The target was PII interaction protein X, a small protein from cyanobacteria.

Target sequence: MSTETYLNHPNFGLLFRICLVGEGKELFATLYAHRLFFLVSSGPNGLSFEPTGRVEAKQLIEQRLRMIRRTGQQIEYDQLQKAYKQAF

The binder was an antibody Fv with a heavy chain (HC) and a light chain (LC), each numbered sequentially.

Starting Fv: VH: QVQLQQPGAELVKPGASVRLSCKASGYTSKFAIYYWVRQRPGQGLQSIGGIYTGEGEANFNERFKTKATLTVDKSSSIAYLQLNSLTSEDSAVYYCTRLEFTKSGDGDWYWGQGTLVTVSA VL: DIQMTQTTSSLSASLGDRVTISCRASQDIYKNLNWYQQKPDGTVKLLIYYASKLQSGVSSRFSGSGSGTDYSLTIKNLEQEDIATYFCQQNLRFPYTFGGGTKLEIK

The two are predicted to dock like this:
């Protein structure tokens, strides 16, 4: 089960969820603001928004697509491809 | 603590271009975006565009897409706004701002003192 | 673009007063709202971000509140240094747009 589809960043507004990337982290991108990518995780003090680069973000998405393809989850695969197209 | 140094004034002729500088000092964050904002006499504030220091990609208000170019020289910590094909309508104070942010999502938004650009025949 | 409206363009108050400045967005901005102070010399400073969070180094006399489309800035115990124009700005969706400003004067 995925977490939030959208999160609010105090300085960049809405972020939209792209995919799970493992170790309790999810990849998000800014929806309306300057396009930035964040690895979002929960900790004892709330959410962490770790910035990541555009190239690293693409690599994480491609890794996730390969994993989903192996498991045959077509709905998740299609959703991630749409998010990838929206982010890039 | 963070300071953004801008030249006080620029006088330019119609049709010319100008490049406005913004030198940052005293910052501690690795992650920042420069946003440029203008204020014409007696008017409100208007966003021009922003540029991320990490990847150098700029985003523009559509009204300024052909008017403005944004760059950052990371080695000198200077951001630049270039304005092209100036007219009297471009006479304004141009503010450099720098948004610094942390992993917690908190951030500080610093403003320069502005550069008064006067476009005069 | 998201329109930001400050219906009060100027406001006159006495030293020591509490004043509230209002700002309305044309759509829900989910607390993505900043307040700025512009002094008469043109100097601009961020006071409040994310509707209610105080910028570091800003006096606790300033506070912000609101949600949805309706937001406000409160200044208590007015001091002479508070003579300025106060702008709201949405930062949900670029281009970030500003209210028209509310000029505060001390009687």
């Amino acid at each position: 089960m995925s977490t939030e589809t959208y999160l609010n960043h105090p300085n960049f507004g809405l972020l939209f969820r792209i995919c799970l990337v493992g170790e309790g982290k999810e990849l998000f991108a800014t929806l309306y603001a300057h396009r930035l990518f964040f690895l979002v995780s929960s900790g004892p003090n709330g959410l962490s928004f770790e910035p990541t680069g555009r190239v690293e973000a693409k690599q994480l998405i491609e890794q996730r697509l390969r994993m989903i393809r192996r498991t045959g989850q077509q709905i998740e695969y299609d959703q991630l491809q749409k998010a990838y197209k929206q982010a890039f | 603590q963070v300071q953004l140094q801008q030249p006080g004034a620029e006088l330019v002729k119609p049709g010319a271009s100008v490049r406005l500088s913004c030198k940052a000092s005293g910052y501690t964050s690795k992650f920042a975006i420069y946003y440029w904002v203008r204020q014409r006499p007696g008017q409100g504030l208007q966003s021009i565009g922003g540029i991320y220091t990490g990847e150098g990609e700029a985003n523009f208000n559509e009204r300024f897409k052909t008017k403005a170019t944004l760059t950052v020289d990371k080695s000198s910590s200077i951001a630049y706004l270039q304005l092209n094909s100036l007219t009297s309508e471009d006479s304004a104070v141009y503010y450099c701002t720098r948004l610094e942010f942390t992993k917690s999502g908190d951030g500080d938004w610093y403003w320069g003192q502005g550069t008064l650009v006067t476009v005069s025949a | 673009d998201i329109q930001m409206t400050q219906t009060t363009s100027s406001l006159s108050a006495s030293l020591g007063d509490r004043v509230t400045i209002s700002c309305r967005a044309s759509q829900d901005i989910y607390k993505n709202l900043n307040w700025y102070q512009q002094k008469p010399d043109g100097t601009v400073k961020l006071l409040i971000y994310y509707a209610s969070k105080l910028q570091s180094g800003v006096s606790s006399r300033f506070s912000g509140s609101g949600s949805g489309t309706d937001y406000s800035l409160t200044i208590k115990n007015l001091e002479q240094e508070d003579i300025a124009t106060y702008f709201c700005q949405q930062n949900l969706r670029f281009p970030y747009t500003f209210g028209g400003g509310t000029k505060l004067e001390i009687k």

The site spanned three stretches of target strand and loop: Asn8 to Leu14, Tyr32 to Phe38, and Leu47 to Arg54. Below, binder residues carry HC or LC, and unlabelled residues belong to the target. Every structure and outcome here was computed, with no binding measurement behind it. Each variant was compared with the parent, the best design up to that point.

HC I33S came out far behind in the prediction. HC Ile33, in CDR-H1, had rested against Phe12 and His34, and with serine the Fv could not be placed reliably. A small polar side chain probably left those rings poorly covered.

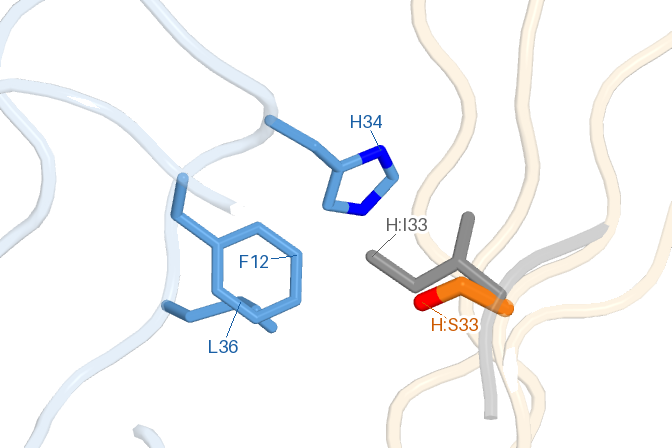
HC I33S, laid onto the parent's pose, near Phe12, His34 and Leu36, with the old side chain gray, the new one orange and target residues blue. The close-ups each come from a single predicted structure, whose polar contacts are dashed; only those that persist from model to model count as bonds in the text.

HC G107D also fell far behind. This CDR-H3 glycine had only grazed Asn11, and the variant's pose was uncertain. So light a contact explained little, though the loop may have needed glycine's flexibility or small size.

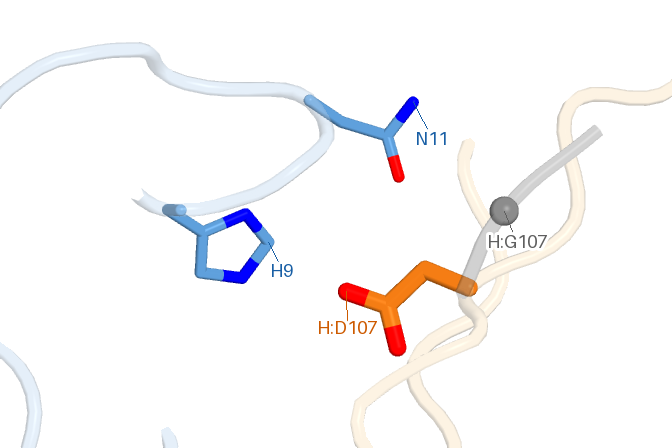
HC G107D beside His9 and Asn11.

With HC K103I, the prediction dropped far below the parent. HC Lys103, in CDR-H3, had made a backbone-to-backbone hydrogen bond with Phe49 and lain against Glu50. No dependable pose remained. Isoleucine could in principle make the same backbone bond, so the loss may have come from removing a flexible, positive side chain beside an acidic one.

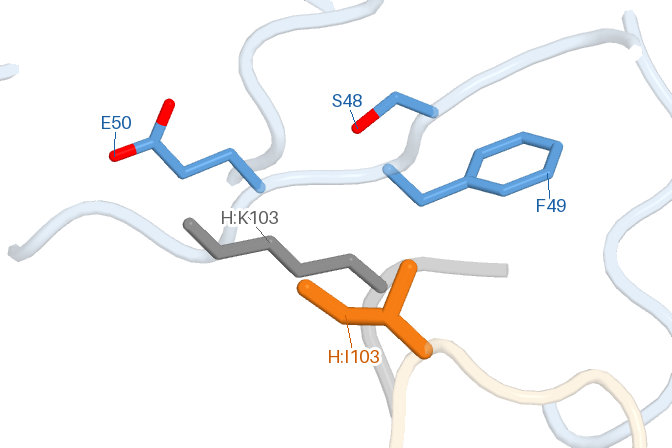
HC K103I, laid onto the parent's pose, beside Ser48, Phe49 and Glu50.

HC G50D and HC E57R, together in CDR-H2, finished far behind. HC Gly50 had just reached His34, to which the backbone of HC Glu57 was hydrogen-bonded. The variant had no trustworthy placement. Crowding by aspartate or the charge reversal could each have been responsible.

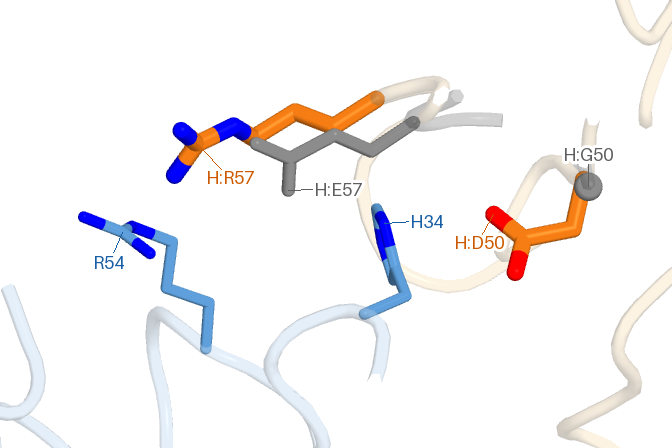
HC G50D and HC E57R with His34 and Arg54.

LC L92F came out far ahead and became the parent. In CDR-L3, leucine had packed against Leu14, whereas phenylalanine covered Gly13, Leu14 and Tyr32. New hydrogen bonds also ran from LC Asn32 to the backbone of His9 and Pro10, and from the LC Tyr30 backbone to Asn8. The broad ring seemed to fill the room over Gly13, which has no side chain, and so to seat neighbouring CDR-L1 better.

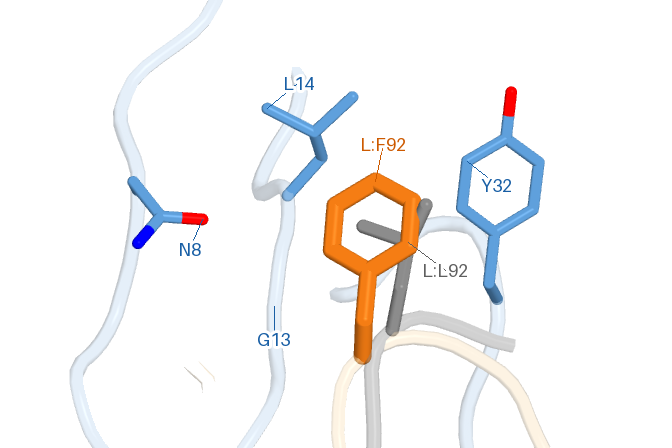
LC L92F among Asn8, Gly13, Leu14 and Tyr32.

HC Y35S ended up behind the parent. This CDR-H1 tyrosine had brushed Phe12, while serine held no consistent target contact. HC Phe31 gained packing on Thr52 and Gly53, and HC Ile33 on Leu36, yet these did not compensate. The ring may have mattered as support for the surrounding loops.

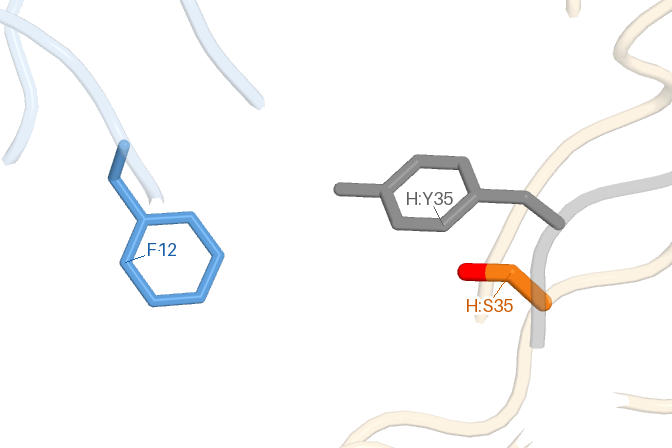
HC Y35S near Phe12.

The pair HC G105P and LC R93M moved ahead in the prediction and was carried forward. In CDR-H3, the glycine's backbone hydrogen bond to Asn11 gave way to proline packing against Pro10 and Phe49, and HC Phe101 reached Leu36. In CDR-L3, methionine lay against Tyr32 as arginine had. Proline plausibly added nonpolar contact and stiffened its loop, but neither edit was tested alone.

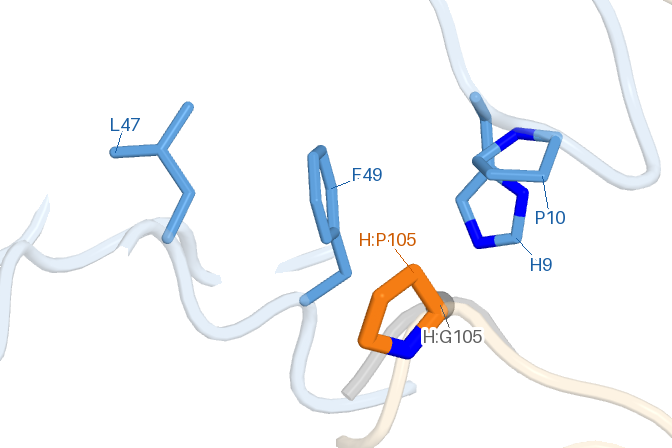
HC G105P with His9, Pro10, Leu47 and Phe49.

LC Y30D, LC F94R and LC Y96M, made at once, came out far behind, without a credible pose. In the parent, the LC Tyr30 backbone had bonded to Asn8 and the LC Phe94 backbone to that of Tyr32, while LC Tyr96 skimmed Asn11, Phe12 and Ala33. Replacing these aromatic rings, two of them with charged groups, may have unsettled the loops presenting those backbones. No single edit could be blamed.

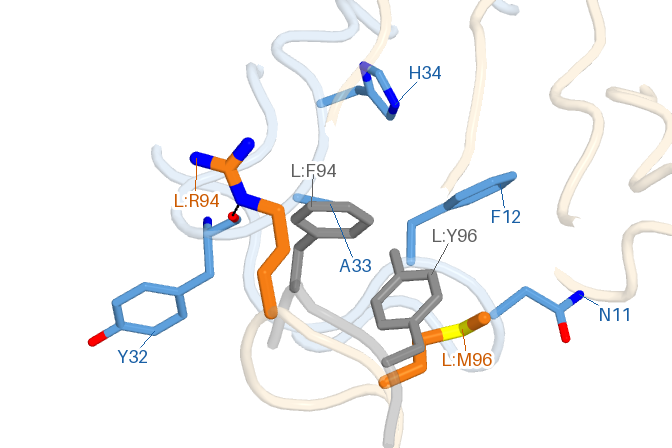
LC F94R and LC Y96M near Asn11, Phe12, Tyr32, Ala33 and His34.

Combining HC I33L, HC K103S and LC M93L put the variant far behind, its placement unresolved. HC Ile33 had been packing on Phe12 and Leu36, LC Met93 on Tyr32, and HC Lys103 on Glu50 alongside its bond to Phe49. Both leucines preserved nonpolar character, which made the lost lysine a suspect, although their altered shapes could also have mattered.

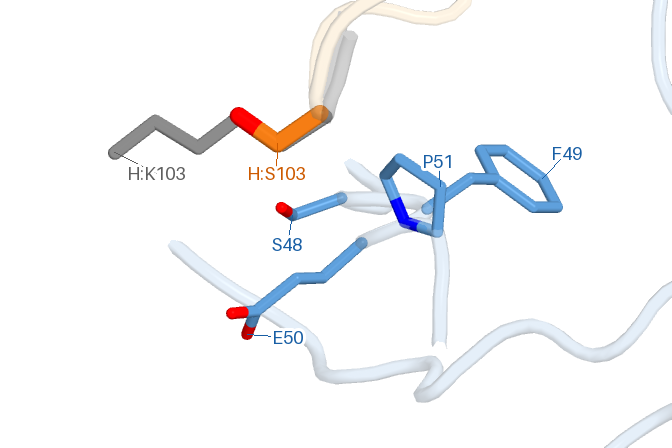
HC K103S beside Ser48, Phe49, Glu50 and Pro51.

HC K103I, LC M93L and LC Y96F together trailed the parent by a wide margin. No reliable pose showed what became of the contacts with Phe49, Glu50 and Tyr32, or the light ones around Phe12. HC K103I had been damaging alone and might have sufficed here, so little was learned about the LC edits.

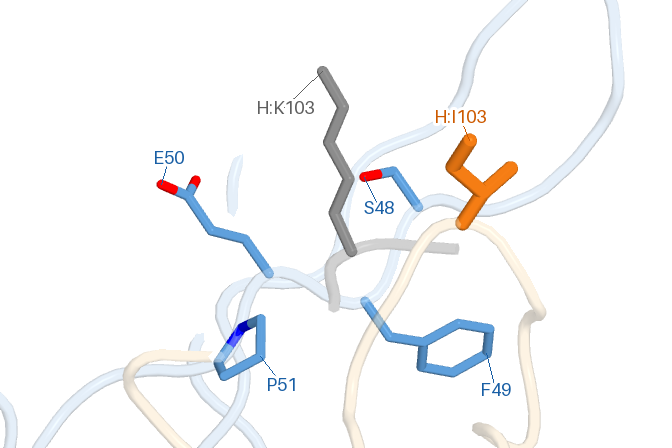
HC K103I, laid onto the parent's pose, with Ser48, Phe49, Glu50 and Pro51.

The reversion LC F92L came out far behind. Leucine made only glancing contact with Phe12, Gly13, Leu14 and Tyr32, and LC Asn32 lost its bonds to the His9 and Pro10 backbone. This mirrored the earlier gain, supporting the inference that the ring both filled its patch and positioned CDR-L1.

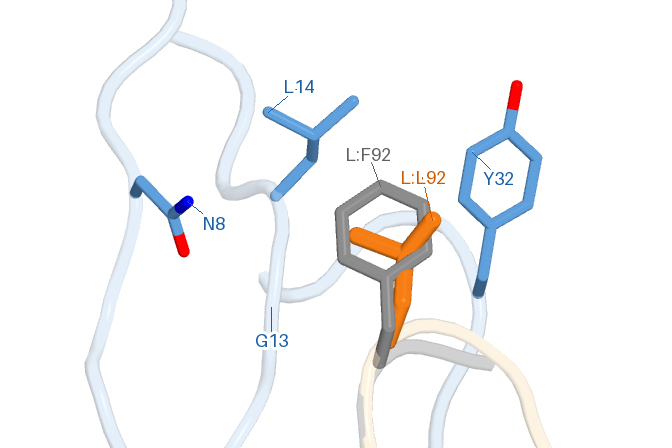
LC F92L among Asn8, Gly13, Leu14 and Tyr32.

For LC N91H, the prediction was far behind the parent. Histidine kept this CDR-L3 asparagine's hydrogen bonds to the Pro10 and Asn11 backbone and added packing on Asn11. However, LC Asn32 lost its bonds to His9 and Pro10, and LC Phe92 came off Gly13. The larger side chain apparently held its own contacts at its neighbours' expense.

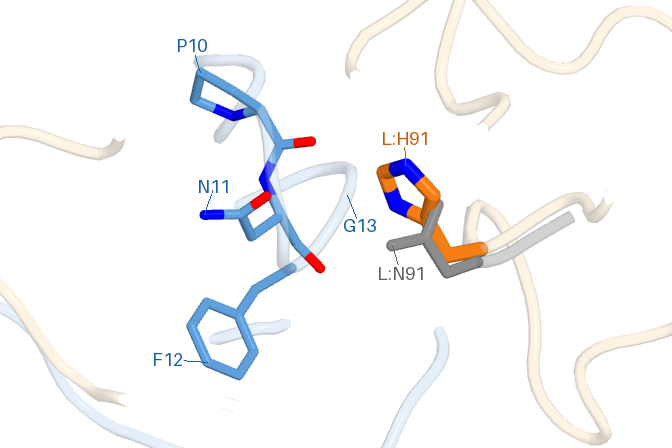
LC N91H beside Pro10, Asn11, Phe12 and Gly13.

HC Y35H with LC F92R landed far behind and gave no convincing pose. The edits replaced the tyrosine at the edge of Phe12 and the ring over Gly13, Leu14 and Tyr32. Arginine's charge seemed ill suited to that largely nonpolar patch, but both positions had been sensitive to single edits, so either could have contributed.

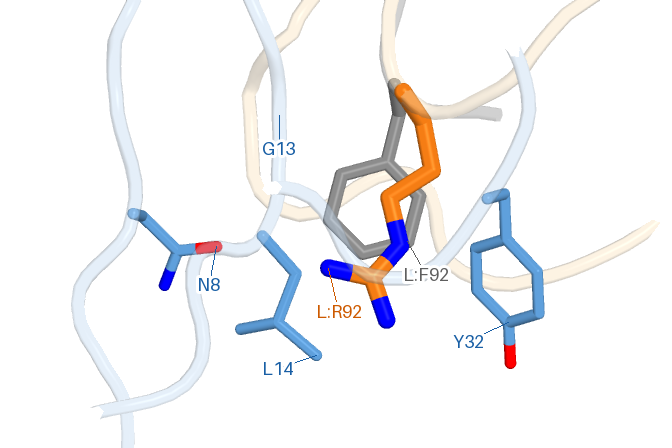
LC F92R with Asn8, Gly13, Leu14 and Tyr32.

HC F31Y, HC E55D and HC F101I jointly came out ahead, giving a new parent. In CDR-H1, tyrosine kept the Pro51 contact and added packing on Gly53 and a hydrogen bond to its backbone. In CDR-H2, the shorter aspartate bonded to His34, where glutamate had lain on Arg54 and bonded to its backbone. In CDR-H3, isoleucine preserved the packing on Phe12, Leu36, Phe38 and Pro51. HC Pro105 also reached His9, while LC Tyr30 and LC Tyr50 lost bonds to Asn8. The new polar contacts may have helped, but credit could not be divided among the edits.

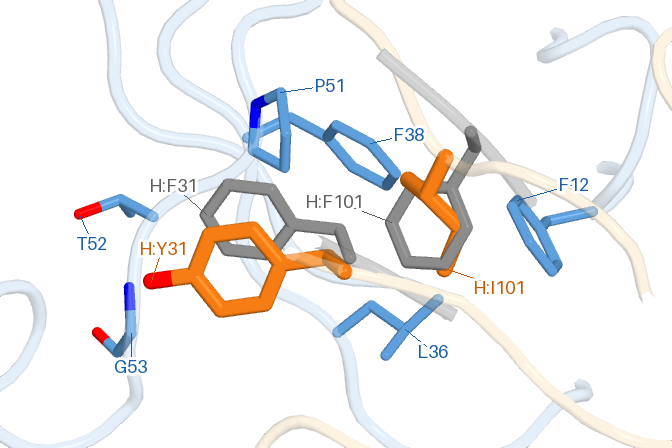
HC F101I and HC F31Y with Phe12, Leu36, Phe38, Pro51, Thr52 and Gly53.

LC Y96Q came out about level, and the parent was kept. Tyrosine's faint contacts with Asn11, Phe12 and Ala33 disappeared, and glutamine made no lasting ones. The LC Tyr30 backbone regained its bond to Asn8 as LC Asn91 lost its bond to Asn11. The ring appeared to contribute little in this parent.

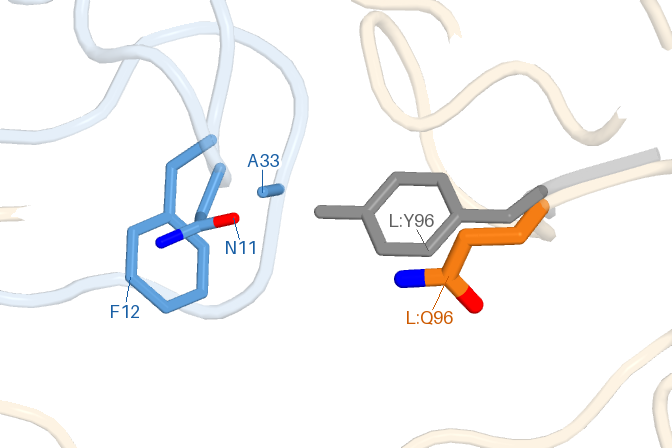
LC Y96Q near Asn11, Phe12 and Ala33.

The best design carried HC F31Y, E55D, F101I and G105P with LC L92F and R93M. It stood far ahead of the start in the prediction, with a confidently modelled interface.

Final Fv: VH: QVQLQQPGAELVKPGASVRLSCKASGYTSKYAIYYWVRQRPGQGLQSIGGIYTGDGEANFNERFKTKATLTVDKSSSIAYLQLNSLTSEDSAVYYCTRLEITKSPDGDWYWGQGTLVTVSA VL: DIQMTQTTSSLSASLGDRVTISCRASQDIYKNLNWYQQKPDGTVKLLIYYASKLQSGVSSRFSGSGSGTDYSLTIKNLEQEDIATYFCQQNFMFPYTFGGGTKLEIK

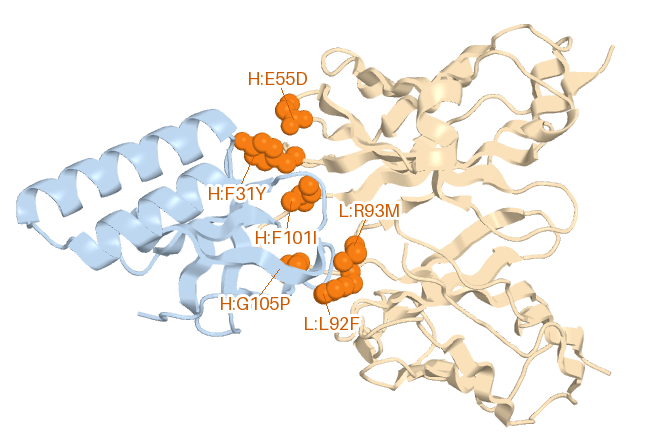
The final complex, with the target pale blue, the binder pale orange and side chains that differ from the start as orange spheres.

Overall, the predictions favored nonpolar cover for two patches of this target. The clearest preference was for phenylalanine over leucine at LC 92, across Gly13, Leu14 and Tyr32. The patch formed by Phe12, Leu36, Phe38 and Pro51 accepted isoleucine or phenylalanine at HC 101, with HC Ile33 and HC Leu99 also against Phe12.

Around these patches, the favored designs hydrogen-bonded to exposed target backbone: compact asparagines at LC 32 and LC 91 along His9 to Asn11, the LC Phe94 backbone at Tyr32, and the HC Lys103 backbone at Phe49, with its side chain beside Glu50. HC Tyr31 at Gly53, HC Asp55 at His34, HC Pro105 against Pro10 and Phe49, and LC Met93 on Tyr32 were favored only as parts of combinations.

The predictions argued against serine at HC 33 or HC 35, aspartate at HC 107, the bulkier histidine at LC 91, and giving up HC Lys103 or LC Phe92. Light contact was a poor guide to tolerance, since LC Tyr96 could be exchanged for glutamine with little predicted change, whereas the edits at HC Tyr35 and HC Gly107 were costly.